# Tuning a nanobody against a Rhodobacterales SH3 domain-containing protein

The target, possibly one domain of the full protein: MRITAAMVFLMLAGPVQAQRLAVPVDTSCPADSQAACAGAATVTGLNPQGDGFLAIRTGPGTRYKVIGKLYNGDEVTTYRSHGEWQAVRGRGVTGWVHGRWLDNHRP

The starting nanobody, a 116-residue VHH: EVQLQASGGGLVQAGGSLRLSCAASRSISSISFLGWYRQAPGKQRELVASILSNGRINYPDSVKGRFAISRDNAENTVYLQMNSLKPEDTAVYYCNTNLGSEEEFWGQGTQVTVSS

Folding the sequences together gives this model.
Amino acid sequence: MRITAAMVFLMLAGPVQAQRLAVPVDTSCPADSQAACAGAATVTGLNPQGDGFLAIRTGPGTRYKVIGKLYNGDEVTTYRSHGEWQAVRGRGVTGWVHGRWLDNHRP
Amino acid sequence: EVQLQASGGGLVQAGGSLRLSCAASRSISSISFLGWYRQAPGKQRELVASILSNGRINYPDSVKGRFAISRDNAENTVYLQMNSLKPEDTAVYYCNTNLGSEEEFWGQGTQVTVSS
Repeated sequence: MRITAAMVFLMLAGPVQAQRLAVPVDTSCPADSQAACAGAATVTGLNPQGDGFLAIRTGPGTRYKVIGKLYNGDEVTTYRSHGEWQAVRGRGVTGWVHGRWLDNHRP
Repeated sequence: EVQLQASGGGLVQAGGSLRLSCAASRSISSISFLGWYRQAPGKQRELVASILSNGRINYPDSVKGRFAISRDNAENTVYLQMNSLKPEDTAVYYCNTNLGSEEEFWGQGTQVTVSS
């Protein structure tokens, strides 16, 4: 008589860990602050025939790790910029994107 | 891969005009970003004109109204028309392109010298 051991496939859900930024984004927007106050923008100008995404990175530059992706039409919250790089929050991720792909900036 | 060939630099008197050309090795109609940058000795490279695949054009205030970017898809060429040139415009000018957000290519520079 054979006892067949059922293979129990245990799906382990690990803890969700906050993404660490190499260059922090100040997401606080105190009343009357003009430098750190949040705005909004839209992702535009990506070629749909190319990779089709805008990388969100841990810092303002292509040497920083990618931690998220945005697509044409995505709305983002905008924070401070650093050169051509823009601090944003989009699709639940806070980080840095190249600002050439943002348009329709609003308060 | 995209190869870029910038040309049209030279010596010009202040108040003069110059047109730079950047020939691309593939169709520019499929390119996401086309830009012109310049770098003067001892300064950081700066954007002076750009055009995206959706037609959006940008200029910094330092050249707005004097410089105009355009493209000719049939010739696979991007142009920079520079009018009312000033000695401060003296720099090496580079063209630059992105196929997607992550693939960047640069042309060789062309020297522009504006004498007073």

The site on the target included helical residues R100 and W101, strand residues such as A55 and R57, and loop residues such as G45, N47, D51, F53 and D103. Numbering runs sequentially along each chain, with no antibody scheme. All structures and effects on binding here were computed, and none has been tested in the lab.

## CDR1, CDR2 and CDR3 around the target's R100 and W101

The first mutant combined F33D in CDR1 with L52T in CDR2, and its predicted affinity was lower than the start's. F33 had rested against the target's R100 and W101, and L52 against W101. The mutant had no reliable pose. Smaller, polar side chains probably covered the tryptophan poorly, though neither replacement can be blamed individually.

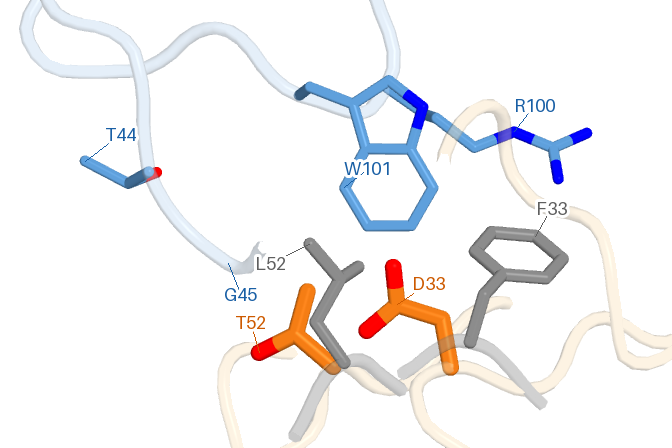
F33D and L52T overlaid on the earlier pose near target G45, R100 and W101, with old side chains gray, new ones orange and target residues blue. Each close-up shows one of several predicted models, with close polar atoms joined by dashes; the text counts only contacts that most of the models share.

E102R with E104K, in CDR3, made binding less likely by the model. E102 had formed a salt bridge with the target's R57 and leaned on F53, while E104 grazed R100. No dependable pose emerged, plausibly because both replacements brought positive charge toward arginines.

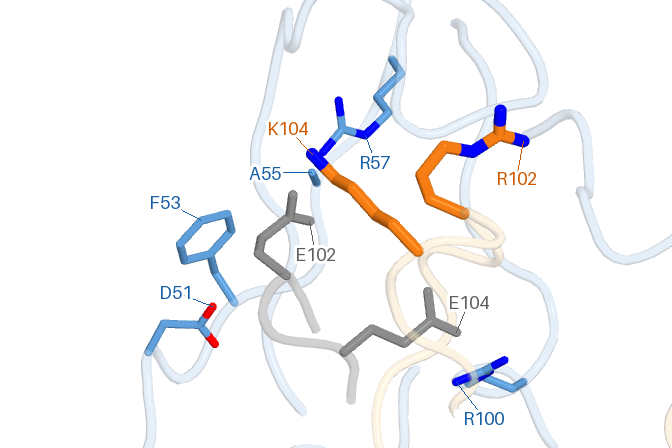
E102R and E104K overlaid on the earlier pose, with target F53, R57 and R100.

Pairing I31L with S32N in CDR1 left predicted affinity about the same. L31 gained a backbone hydrogen bond to the target's N47, and N32 kept serine's bond to the N47 backbone and its contact with W101. Meanwhile, the binder's N98 and S101 lost hydrogen bonds to R100 and F53, so gains and losses may have cancelled.

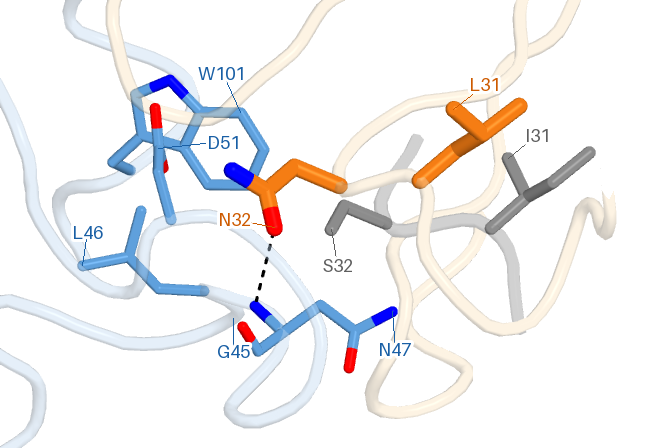
I31L and S32N beside target N47 and W101.

N96K, at the base of CDR3, was about as likely to bind as the start, by the model. Asparagine had hardly reached the target's R100. Lysine put a like charge near it, apparently at little cost in this peripheral spot.

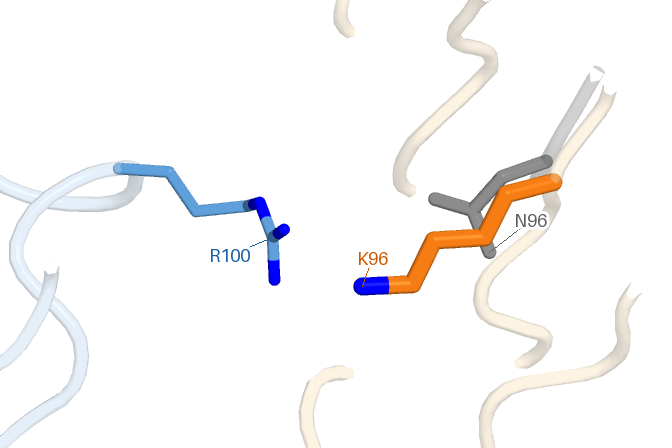
N96K beside target R100.

Predicted affinity fell with S101K in CDR3. Serine had hydrogen-bonded to the backbone of the target's F53 and nestled against L54 and W101. The lysine mutant could not be placed with confidence, perhaps because a charged tip suited this partly nonpolar pocket poorly.

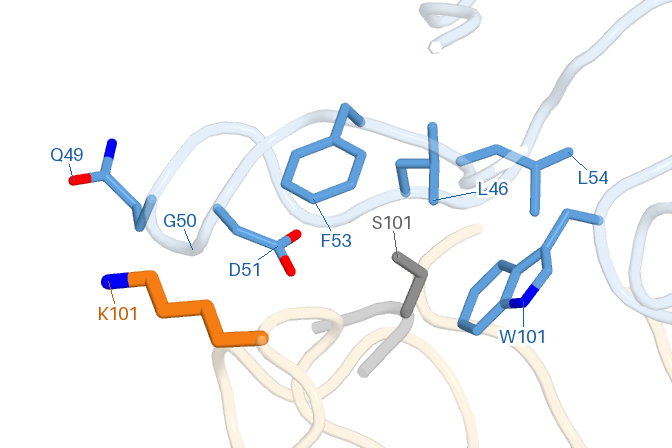
S101K overlaid on the earlier pose, among target D51, F53, L54 and W101.

R56W in CDR2 also lowered predicted affinity. Arginine had made a salt bridge with the target's D103 and hydrogen bonds to the backbone of R100 and L102. Tryptophan has no positive charge and fewer donors, which may explain why no convincing pose formed.

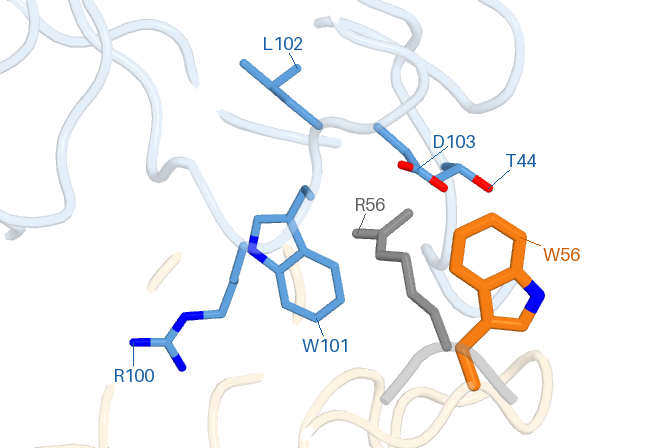
R56W near target R100, L102 and D103.

The L52W mutant was less likely to bind, by the model, and its position on the target was uncertain. Leucine had fitted against the target's W101, where a large, rigid ring may have lacked room.

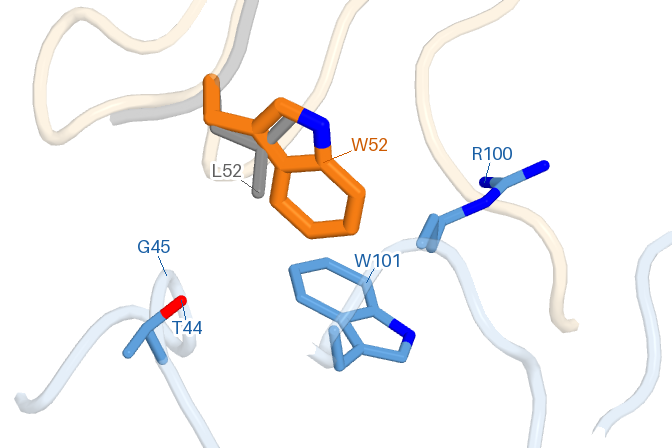
L52W overlaid on the earlier pose, near target G45 and W101.

## CDR1, CDR3 and the target loop around N47

With S32L, predicted affinity dropped and no trustworthy pose remained. Serine had touched the target's W101 while hydrogen-bonding to the N47 backbone. Since asparagine had been tolerated here, leucine's nonpolar bulk against a polar backbone was a likely problem.

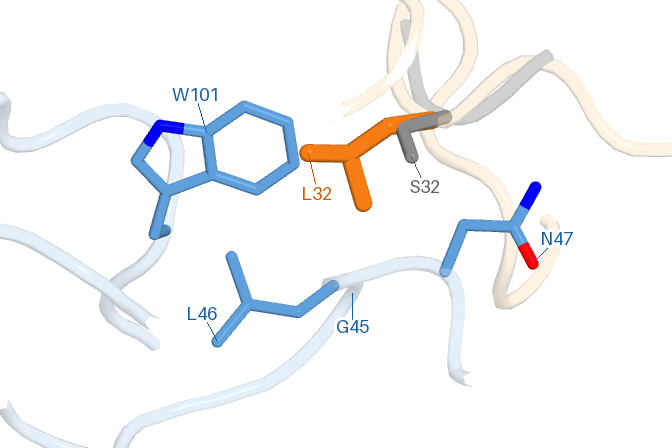
S32L overlaid on the earlier pose, beside target N47 and W101.

S32L together with N96G likewise had lower predicted affinity than the start, again without a settled pose. N96 had only brushed the target's R100, and removing its side chain did not make up for the leucine.

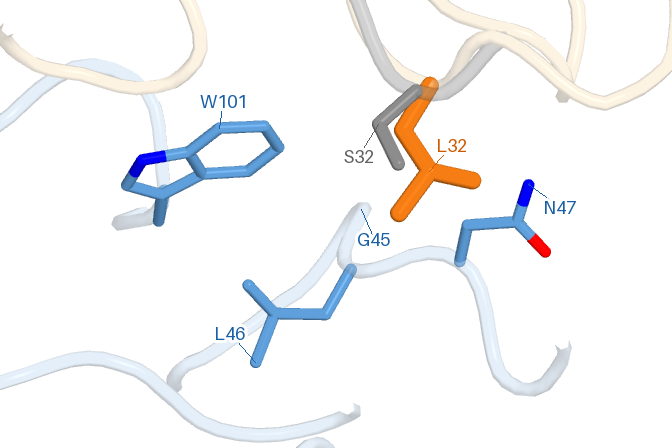
S32L from the double mutant, overlaid on the earlier pose beside target N47 and W101.

S30H in CDR1 made little difference to predicted affinity. The hydrogen bond to the target's N47 came from the binder's backbone, so it survived the replacement. Histidine added a contact with Q49, to no evident benefit.

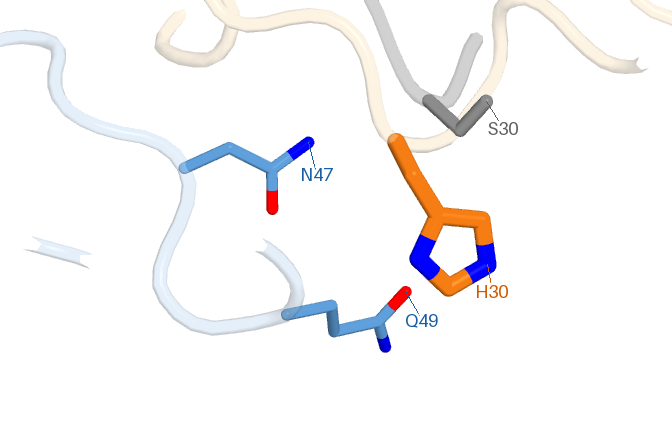
S30H beside target N47 and Q49.

For G100K in CDR3, predicted affinity was essentially unchanged. Glycine had lightly touched the target's D51 and W101. Lysine lay against D51 without forming a salt bridge, and the binder's S101 lost contact with L54.

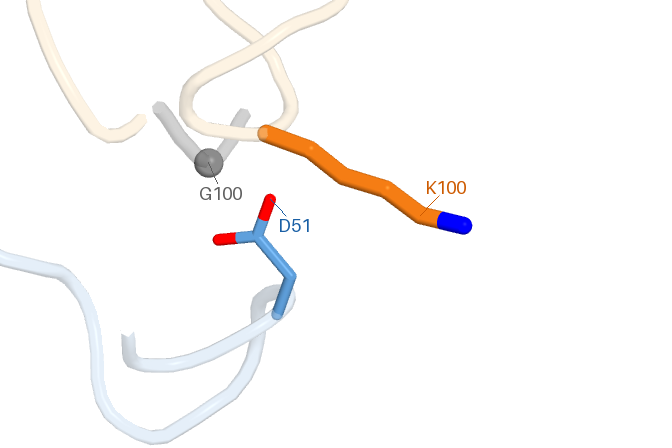
G100K beside target D51.

S32G with F33Y raised predicted affinity, and this mutant became the best design so far. Glycine gave up serine's hydrogen bond to the target's N47, barely meeting that loop or W101. Tyrosine covered R100 and W101 as phenylalanine had. Less bulk at 32 may have let the ring settle better, but the contacts show no clear gain, and neither replacement was tried alone.

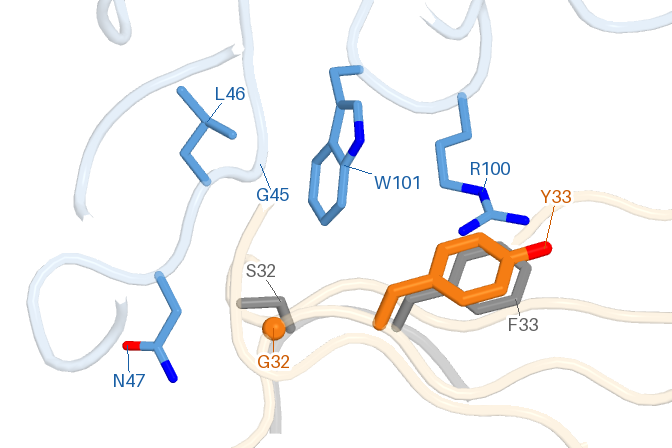
S32G and F33Y near target N47, R100 and W101.

## CDR3, CDR1 and the target loop around D51

Added to that design, L99N in CDR3 made binding far more likely by the model. Leucine had only skimmed the target's G50 and D51, whereas asparagine sat against D51. The backbone of the binder's G100 gained a hydrogen bond to D51, and S53 gained one to the L46 backbone, although the S30 bond to N47 and an E104 salt bridge with R100 disappeared. A polar side chain probably suited the acidic loop better and helped CDR3 settle. L99N was carried forward.

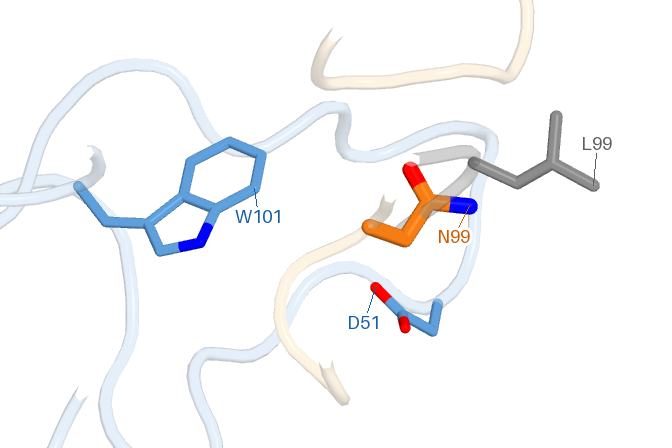
L99N near target D51 and W101.

S30D left predicted affinity close to that of the best design so far. Aspartate touched the target's Q49, as serine did in this background. The binder's G100 and S101 lost backbone hydrogen bonds to D51, and the contacts do not explain why that mattered so little. Serine stayed.

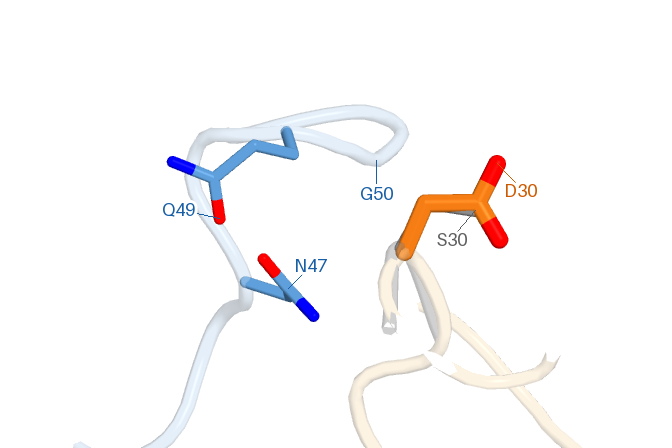
S30D near target N47, Q49 and G50.

Predicted affinity rose with S101Q, which was kept. By this stage, serine was hydrogen-bonding to the target's D51, touching F53 and bonding through its backbone to R57. Glutamine retained the F53 and R57 contacts and hydrogen-bonded to the backbone of both D51 and F53. Its neutral amide seemed to offer useful reach without lysine's charge. CDR1 also shifted its bonds to N47, regaining one from S30 and losing those from S29 and I31.

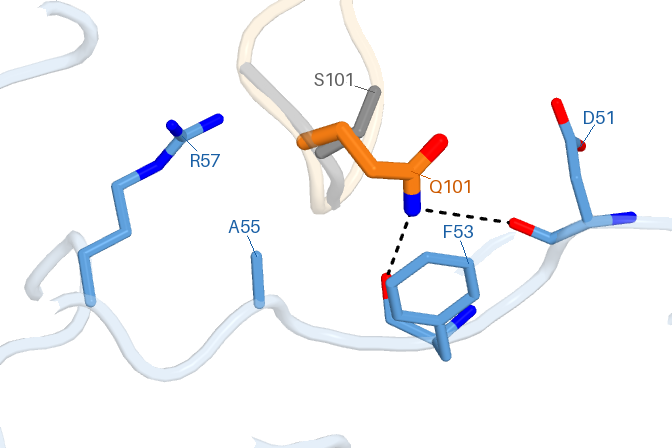
S101Q among target D51, F53, A55 and R57.

G100D was far less likely to bind than the best design so far, by the model. Glycine had formed a backbone-to-backbone hydrogen bond with the target's A55. Aspartate instead lay against L46 and bonded to the backbone of N47, D51 and G52, while the binder's S53 and Q101 lost their bonds to L46 and D51. Lysine had been tolerated in the starting design, so size alone may not explain this. A negative charge near D51, or disruption of the newer CDR3 arrangement, could have outweighed the added bonds.

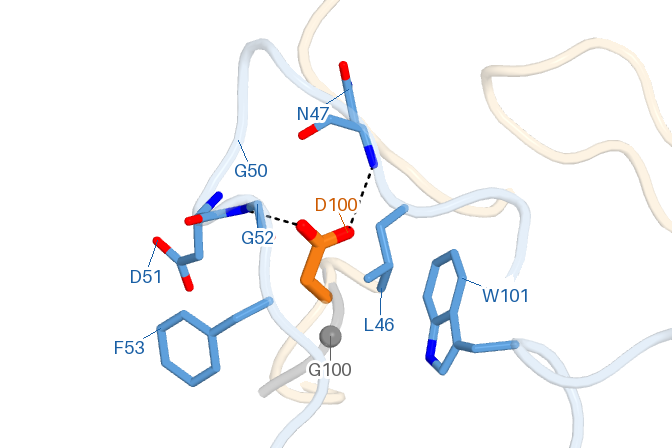
G100D among target L46, N47, D51 and G52.

## The whole interface

The best design overall carried S32G, F33Y, L99N and S101Q. Its predicted affinity was far higher than the start's, and its interface was modelled with confidence.

Its sequence: EVQLQASGGGLVQAGGSLRLSCAASRSISSIGYLGWYRQAPGKQRELVASILSNGRINYPDSVKGRFAISRDNAENTVYLQMNSLKPEDTAVYYCNTNNGQEEEFWGQGTQVTVSS

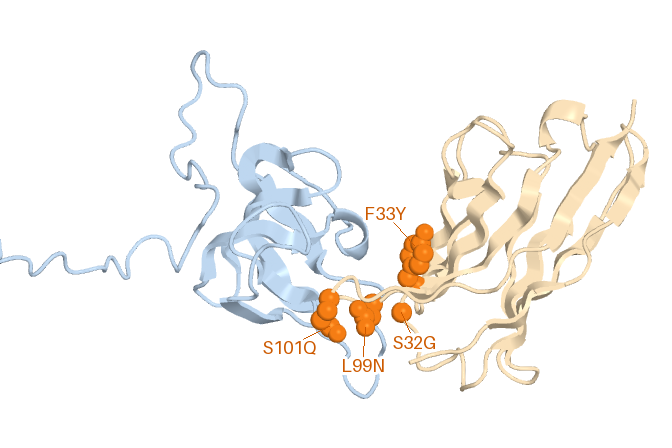
The final complex, with the target pale blue, the binder pale orange and side chains that differ from the start as orange spheres.

The predictions favored an aromatic ring at binder position 33, covering the target's R100 and W101, with leucine at 52 against G45 and W101. Glycine at 32 worked alongside that tyrosine. Arginine at 56 supplied the charge for D103 and hydrogen bonds to T44 and the R100 backbone.

In CDR3, they favored neutral amides at 99 and 101 along the target's D51 loop, with glycine between them pairing with the A55 backbone. Glutamate remained at 102, where it had moved from the target's R57 to a salt bridge with R100, a hydrogen bond to W101 and contacts with T62, W85 and H98. Positions 30 and 96 tolerated the single replacements tried, without gaining from them.

By the model, a binder for this site should avoid leucine at 32, tryptophan at 52 or 56, aspartate at 100 and lysine at 101. It should also avoid making 33 and 52 both small and polar, or making 102 and 104 both positive opposite the target's arginines.